Student: The target is small ribosomal subunit protein bS20, from an unclassified Verrucomicrobiota bacterium: MANTRSAEKQARGAVRRRAVNTVVKKAVKTSEKTIRTLVKAGKKDEAAKLLSKFQSDIDRAAKKGVVHKNKASRQKARVAALLKTTK

The starting design is a 78-residue minibinder: PSLLEMGIALVDKVKAGEIDVSSLSEVNQVDVQNAITGVKAYRKVKRIAELDGEEPSFSDADYLKDFIEDMYKAIKAQ

Predicted structure:
Amino acid sequence: MANTRSAEKQARGAVRRRAVNTVVKKAVKTSEKTIRTLVKAGKKDEAAKLLSKFQSDIDRAAKKGVVHKNKASRQKARVAALLKTTK
Amino acid sequence: PSLLEMGIALVDKVKAGEIDVSSLSEVNQVDVQNAITGVKAYRKVKRIAELDGEEPSFSDADYLKDFIEDMYKAIKAQ
Repeated sequence: MANTRSAEKQARGAVRRRAVNTVVKKAVKTSEKTIRTLVKAGKKDEAAKLLSKFQSDIDRAAKKGVVHKNKASRQKARVAALLKTTK
Repeated sequence: PSLLEMGIALVDKVKAGEIDVSSLSEVNQVDVQNAITGVKAYRKVKRIAELDGEEPSFSDADYLKDFIEDMYKAIKAQ
């Protein structure tokens, strides 16, 4: 029936939107992982530069509604603390 | 010859080893990696849309444009 085809199309639309959200979340995770690696290697200057990119990426994700604003704020604080605690 | 098509071609060259990205700074390598990830996801989104006989929506491409532009800047800065 028409409802079944419409429901299937809506489900495929949700999968497409989820794929885009995954890319945005992965960009945030990649910058965070690289920051952790740079800090462990003692390259704090490079980590600090990447912190700015990480904050920009996660702020963009929150603006688009991909990540909740409260989660974005907690993640930014957690990553920034990595540079402080390893000093 | 859209920005998207040029960016996809550039990603393919990087993956094939035709463009050396190992000398880029860590920040610039993140930009390249984000573009690679974005193209992979866009191809998946495009394949799903084709099952419906549709083109990917404009919002599906917004993040990819930003990633591609960042990659161009990262490679050009070298």

What is the site like?

Tutor: It is mostly helical, with basic residues such as Arg12, Arg16 and Lys53 around hydrophobic ones such as Val20, Val23 and Leu50. The binder meets it with helices 2 and 3. All structures here are modelled, and every outcome is predicted rather than measured. Each step is compared with the reference, the best design so far.

Student: In binder helix 2, Val45 touches the target's Arg16, and Ile48 its Arg12, Val15 and Arg16. With lysine in place of Val45 and aspartate in place of Ile48, should we expect improvement?

Tutor: No, expect a decline. No reliable pose emerges, but charges may suit these spots poorly, since the old residues probably lie along the arginines' hydrocarbon stems.

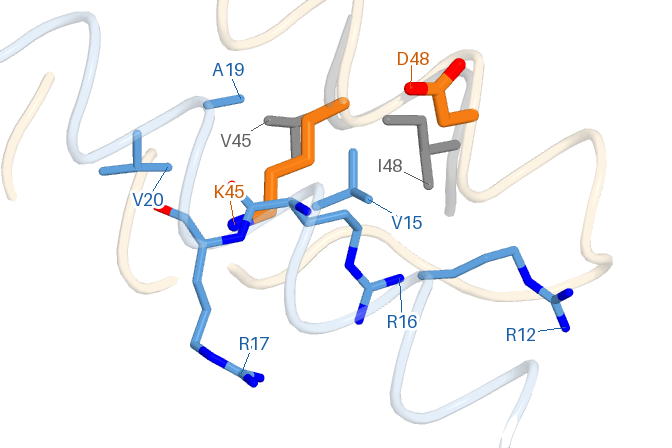
Lys45 and Asp48, overlaid on the earlier pose near target Arg12, Val15 and Arg16, with old side chains gray, new ones orange and target residues blue. These views use one predicted model apiece and draw its polar contacts as dashes; the discussion ignores those that don't recur across predictions.

Student: Binder Asp52 forms a salt bridge with target Arg12. How would glutamine there, with tryptophan in place of Val45, alter engagement?

Tutor: Predicted engagement weakens, and the binder's placement is uncertain. Lost charge pairing or crowding near target Arg16 could be responsible.

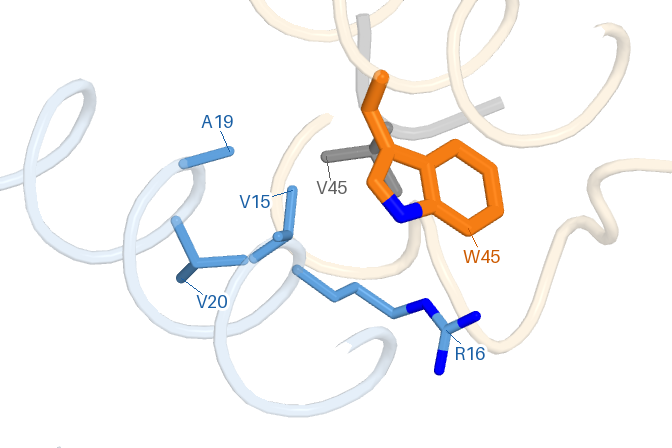
Tryptophan in place of Val45, near target Arg16 and Ala19.

Student: Binder Ala41 grazes target Ala19 and Val23, while Glu54, in a binder loop, pairs with target Lys9 and Arg16. Would glycine in place of Ala41, valine in place of Ile48 and tyrosine in place of Glu54 mature affinity?

Tutor: No, predicted affinity stays flat. Val48 keeps isoleucine's partners, and Gly41 remains marginal. Tyr54 loses the salt bridges, but binder Asp52 picks up target Arg16, perhaps compensating.

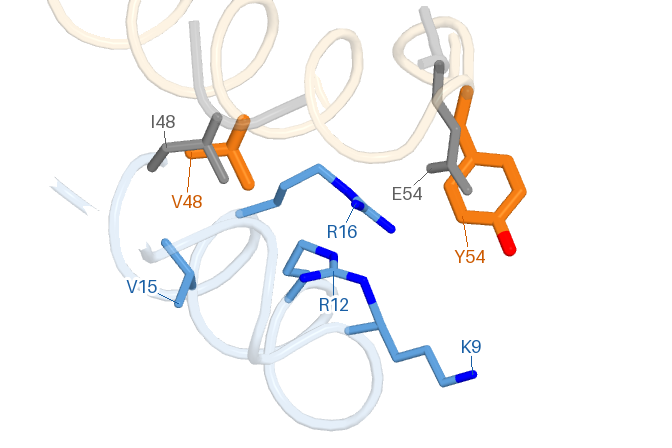
Binder Val48 and Tyr54, with target Lys9, Arg12, Val15 and Arg16.

Student: Binder Asp31 pairs with target Lys53, Ala49 touches target Arg16, and Asp66 brushes target Arg60. Do phenylalanine, proline and arginine in their respective places favour binding?

Tutor: They neither favour nor disfavour it in the model. Phe31 rests on Lys53, Pro49 loses contact, and Arg66 meets the like-charged Arg60. Binder Asp52 loses its salt bridge, while Asp62 gains one to target Arg60, so the effects may cancel.

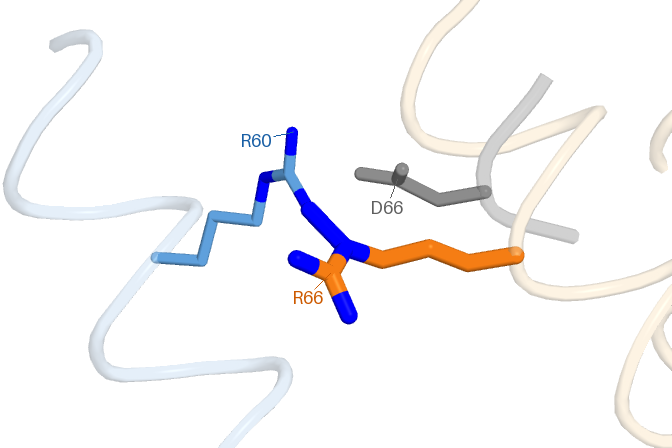
Arginine in place of Asp66, beside target Arg60.

Student: Binder Val27 touches target Leu50. Is glutamate there, with tyrosine in place of the lightly engaged Ala41, an upgrade?

Tutor: No, more of a predicted sidegrade. Glu27 lies against target Lys49 and Leu50, and Tyr41 covers target Ala19, Thr22 and Val23. Extra contact evidently need not help.

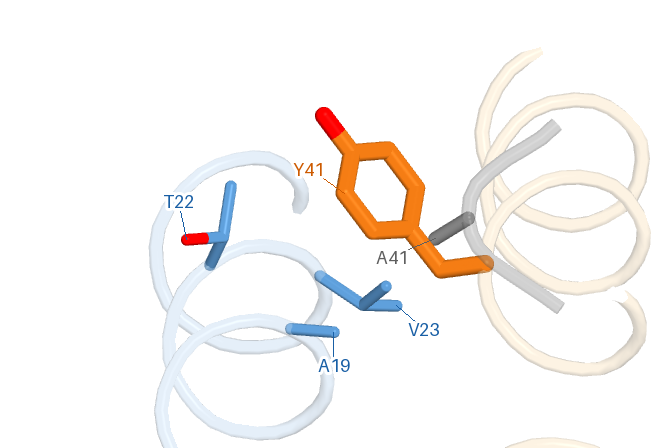
Tyrosine in place of Ala41, with target Ala19, Thr22 and Val23.

Student: Tyr63, in binder helix 3, rests on target Val24 and Arg60. With isoleucine there, glycine in place of Val45 and tryptophan in place of Ile48, should we expect improvement?

Tutor: No, expect a steep decline, with no dependable pose. Glycine may loosen the helix, tryptophan may crowd the target, and isoleucine lacks the ring's reach, but their effects cannot be separated.

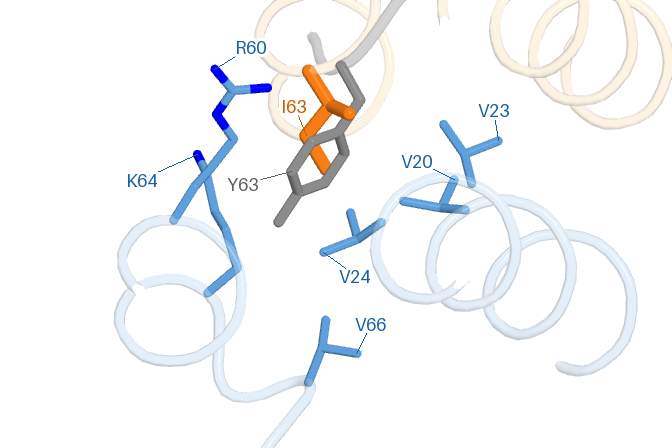
Isoleucine in place of Tyr63, among target Val20, Val24 and Arg60.

Student: Binder Thr37 touches target Val23 and Lys26. How would aspartate in place of each of Thr37, Ala41 and Glu54 affect engagement?

Tutor: It greatly weakens modelled engagement, leaving no trustworthy pose. A plausible cause is the cost of stripping water from carboxylates beside target Ala19 and Val23.

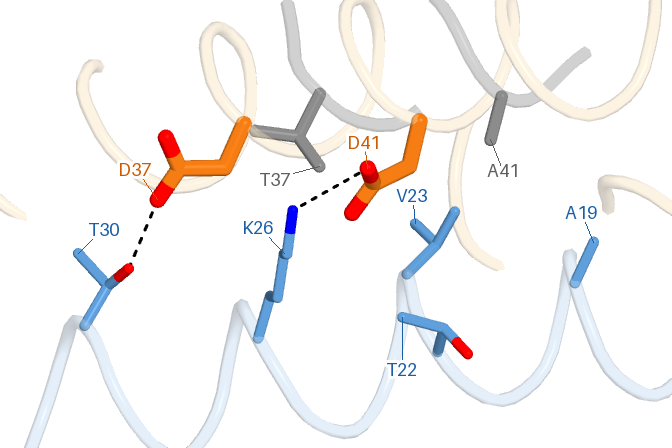
Binder Asp37 and Asp41, near target Ala19, Val23 and Lys26.

Student: Binder Asp31 and Asp62 pair with target Lys53 and Lys64. Does tyrosine in place of Asp31, with histidine in place of Thr37 and glutamate in place of Asp62, favour or disfavour binding?

Tutor: It favours predicted binding, and all three changes enter the reference. Tyr31 lies on target Lys53 and His37 on target Lys26, while Glu62 has no lasting partner. Rings may suit those lysine stems, though no single change can take the credit.

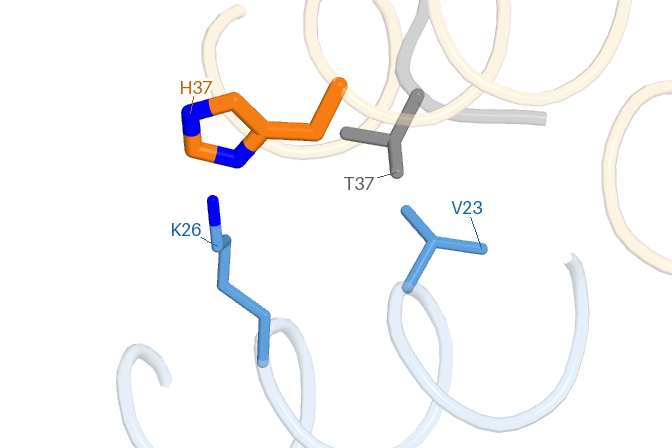
Histidine in place of Thr37, with target Val23 and Lys26.

Student: Binder Val27 now touches target Glu46 and Leu50, Ala49 grazes target Arg16, and Asp52 pairs with target Arg12. Would isoleucine, serine and arginine in their respective places mature affinity?

Tutor: No, predicted affinity erodes sharply. Ile27 keeps the same partners and Ser49 hydrogen-bonds to Arg16, but Arg52 puts positive charge beside Arg12. That repulsion seems the likeliest cause, despite new salt bridges elsewhere.

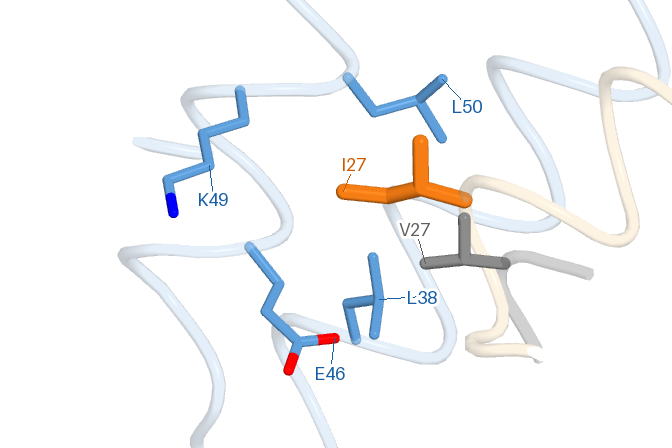
Isoleucine in place of Val27, near target Glu46 and Leu50.

Student: Binder Ala41 now sits against target Val23, and Leu51 skims target Arg12. Is glycine in place of Ala41, with arginine in place of Leu51, an upgrade?

Tutor: No, a predicted downgrade. Gly41 hardly reaches Val23, Arg51 finds no stable contact, and binder Asp60 loses a salt bridge to target Arg16. These losses may add up, although glycine is tolerated in the earlier combination.

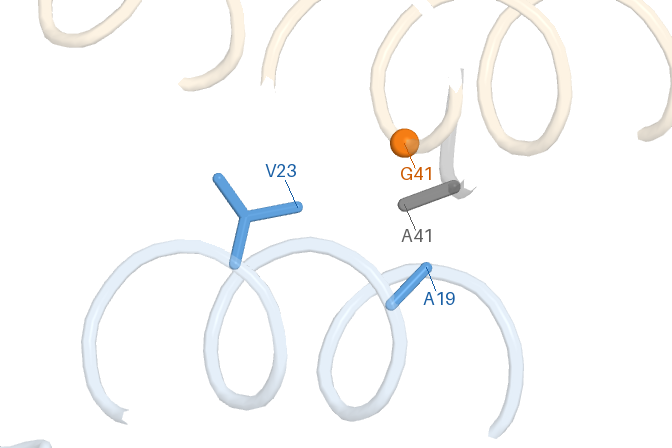
Glycine in place of Ala41, with target Ala19 and Val23.

Student: Binder Asp52 and Glu54 pair with target Arg12 and Arg16. With glutamate in place of Asp52 and tyrosine in place of Glu54, should we expect improvement?

Tutor: No, expect a large decline. Both bridges vanish: Glu52 only brushes Arg12, and Tyr54 leans on it. Tyr54 is tolerated earlier alongside Asp52, which suggests that the longer acid cannot compensate in the same way.

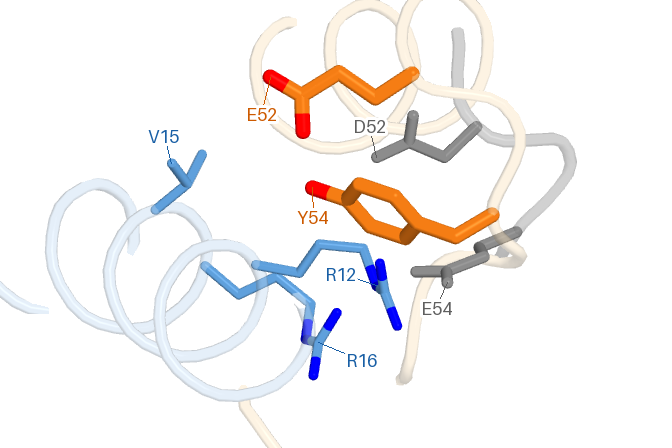
Binder Glu52 and Tyr54 near target Arg12 and Arg16, with the old binder overlaid on the new pose.

Student: Binder Ser59 grazes target Lys64, while binder Asp12 and Lys76 have no regular target partners. How would lysine in place of Asp12, glutamate in place of Ser59 and leucine in place of Lys76 alter engagement?

Tutor: Predicted engagement is essentially unchanged. None of the new side chains holds onto the target, which probably explains it.

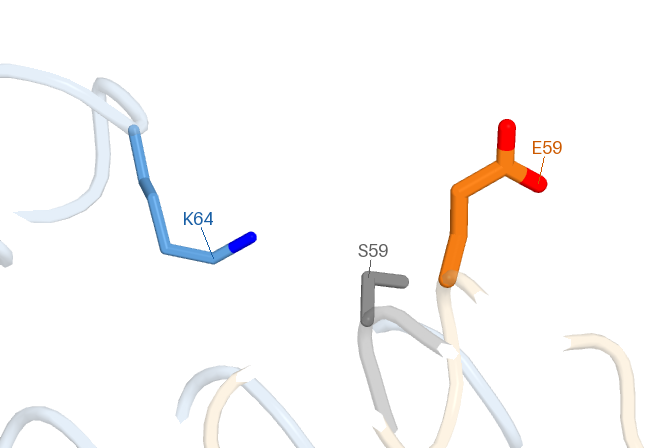
Glutamate in place of Ser59, near target Lys64.

Student: Binder Glu55 makes no lasting contact, and Asp60 pairs with target Arg16. Would lysine in place of Glu55 and leucine in place of Asp60 mature affinity?

Tutor: No, computed affinity erodes. Leu60 trades the salt bridge for contact with target Val20, and Lys55 stays unengaged. Removing two acids near such a basic stretch is probably costly.

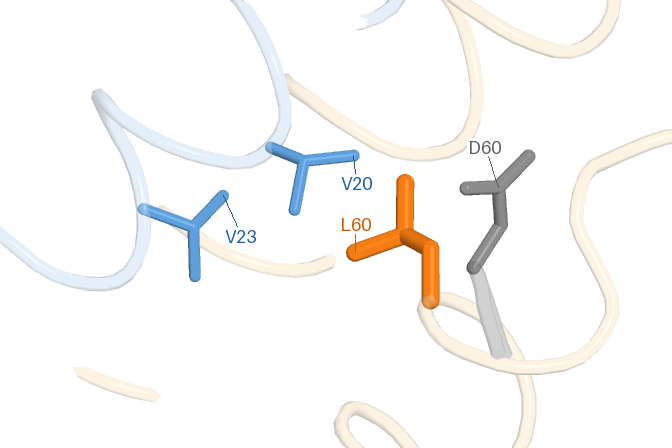
Leucine in place of Asp60 near target Val20 and Val23, with the old binder overlaid on the new pose.

Student: Binder Tyr31, His37 and Glu54 meet target Lys53, Lys26 and Arg16. Do aspartate, asparagine and aspartate in their respective places favour or disfavour binding?

Tutor: Neither, by prediction. Asp31 regains its bridge to Lys53, Asn37 still touches Lys26, and Asp54 only skims target Lys9. Binder Asp70 gains a bridge to target Arg60, possibly offsetting the lost one. Neither ring looks indispensable.

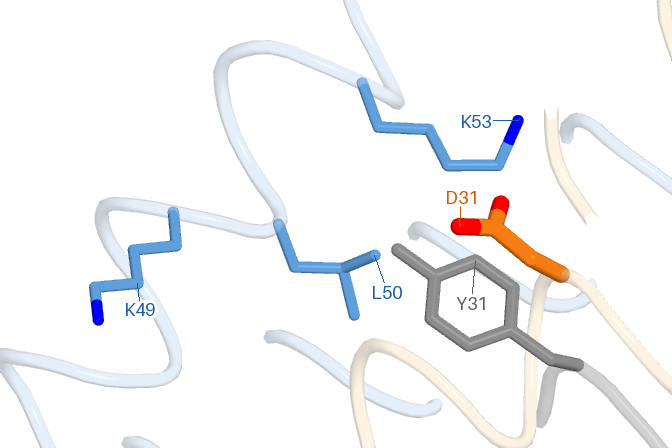
Aspartate in place of Tyr31, with target Leu50 and Lys53.

Student: Binder Val27, His37 and Ala41 lie against target Leu50, Lys26 and Val23. Is a step putting glutamate, asparagine and tyrosine in their respective places an upgrade?

Tutor: No, a modelled downgrade. Glu27 and Tyr41 make the same contacts as in their earlier pairing, while Asn37 scarcely reaches the target. Each change also appears in a neutral step, so the contacts offer no clear explanation.

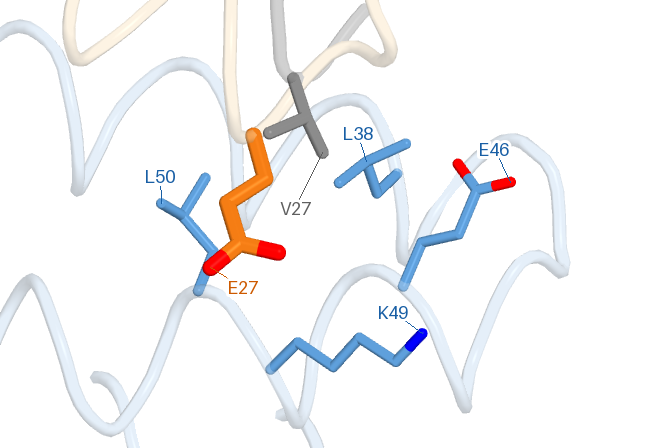
Glutamate in place of Val27, near target Glu46, Lys49 and Leu50.

Student: Pro56 and Ser57, near the start of binder helix 3, have no steady partners on the target. With glutamate in place of Pro56 and alanine in place of Ser57, should we expect improvement?

Tutor: Yes, a large improvement is expected, and both enter the reference. Glu56 forms a salt bridge with target Arg16, and Ala57 nestles against the same arginine. Added charge pairing and packing probably help, as may alanine's liking for helices, but this step isolates neither change.

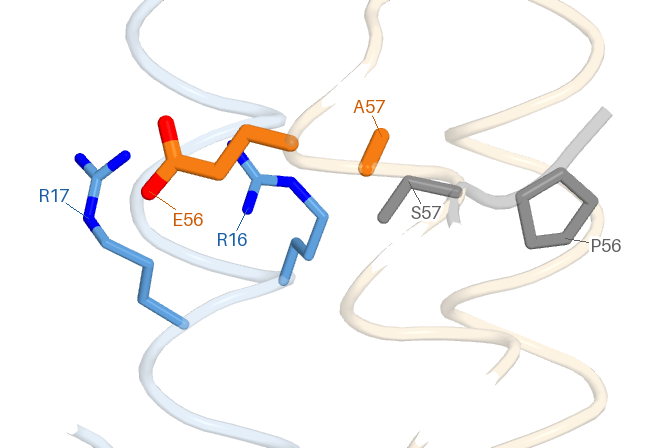
Binder Glu56 and Ala57 near target Arg16 and Arg17, with the old binder overlaid on the new pose.

Student: Which design is best overall?

Tutor: The one carrying Tyr31, His37, Glu56, Ala57 and Glu62: PSLLEMGIALVDKVKAGEIDVSSLSEVNQVYVQNAIHGVKAYRKVKRIAELDGEEEAFSDAEYLKDFIEDMYKAIKAQ

It is predicted to be far better than the start, with a confidently modelled interface.

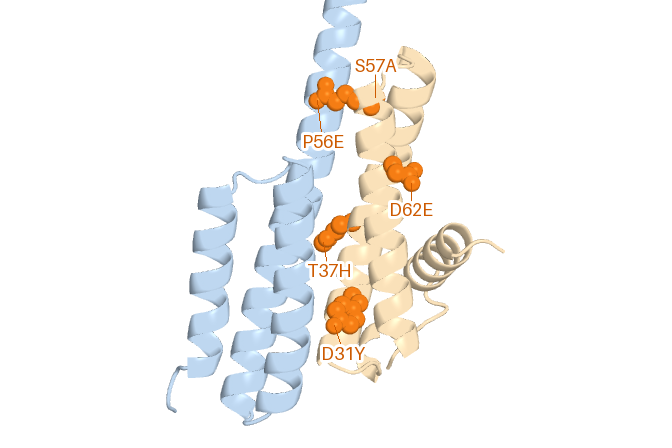
The final complex, with the target pale blue, the binder pale orange and side chains that differ from the start as orange spheres.

Student: So what does this target want from a binder?

Tutor: The predictions favour acids around its basic stretch: binder Asp52 facing target Arg12, Glu56 and Asp60 facing target Arg16, and the more replaceable Glu54 facing target Lys9. They favour compact hydrophobic side chains alongside, at binder positions 45, 48 and 57. Further along, binder Tyr63, Leu64 and Phe67 cover the target's Val20, Val23 and Val24, and binder Val30 meets its Leu50. Binder positions 31 and 37 take side chains that can lie along a lysine, with rings as one option.

The predictions argue against replacing Asp52, removing acids near the target's arginines, placing acids against its Ala19 and Val23, or putting charged or very bulky residues at binder positions 45 and 48. Since these changes come in groups, each warning remains an inference.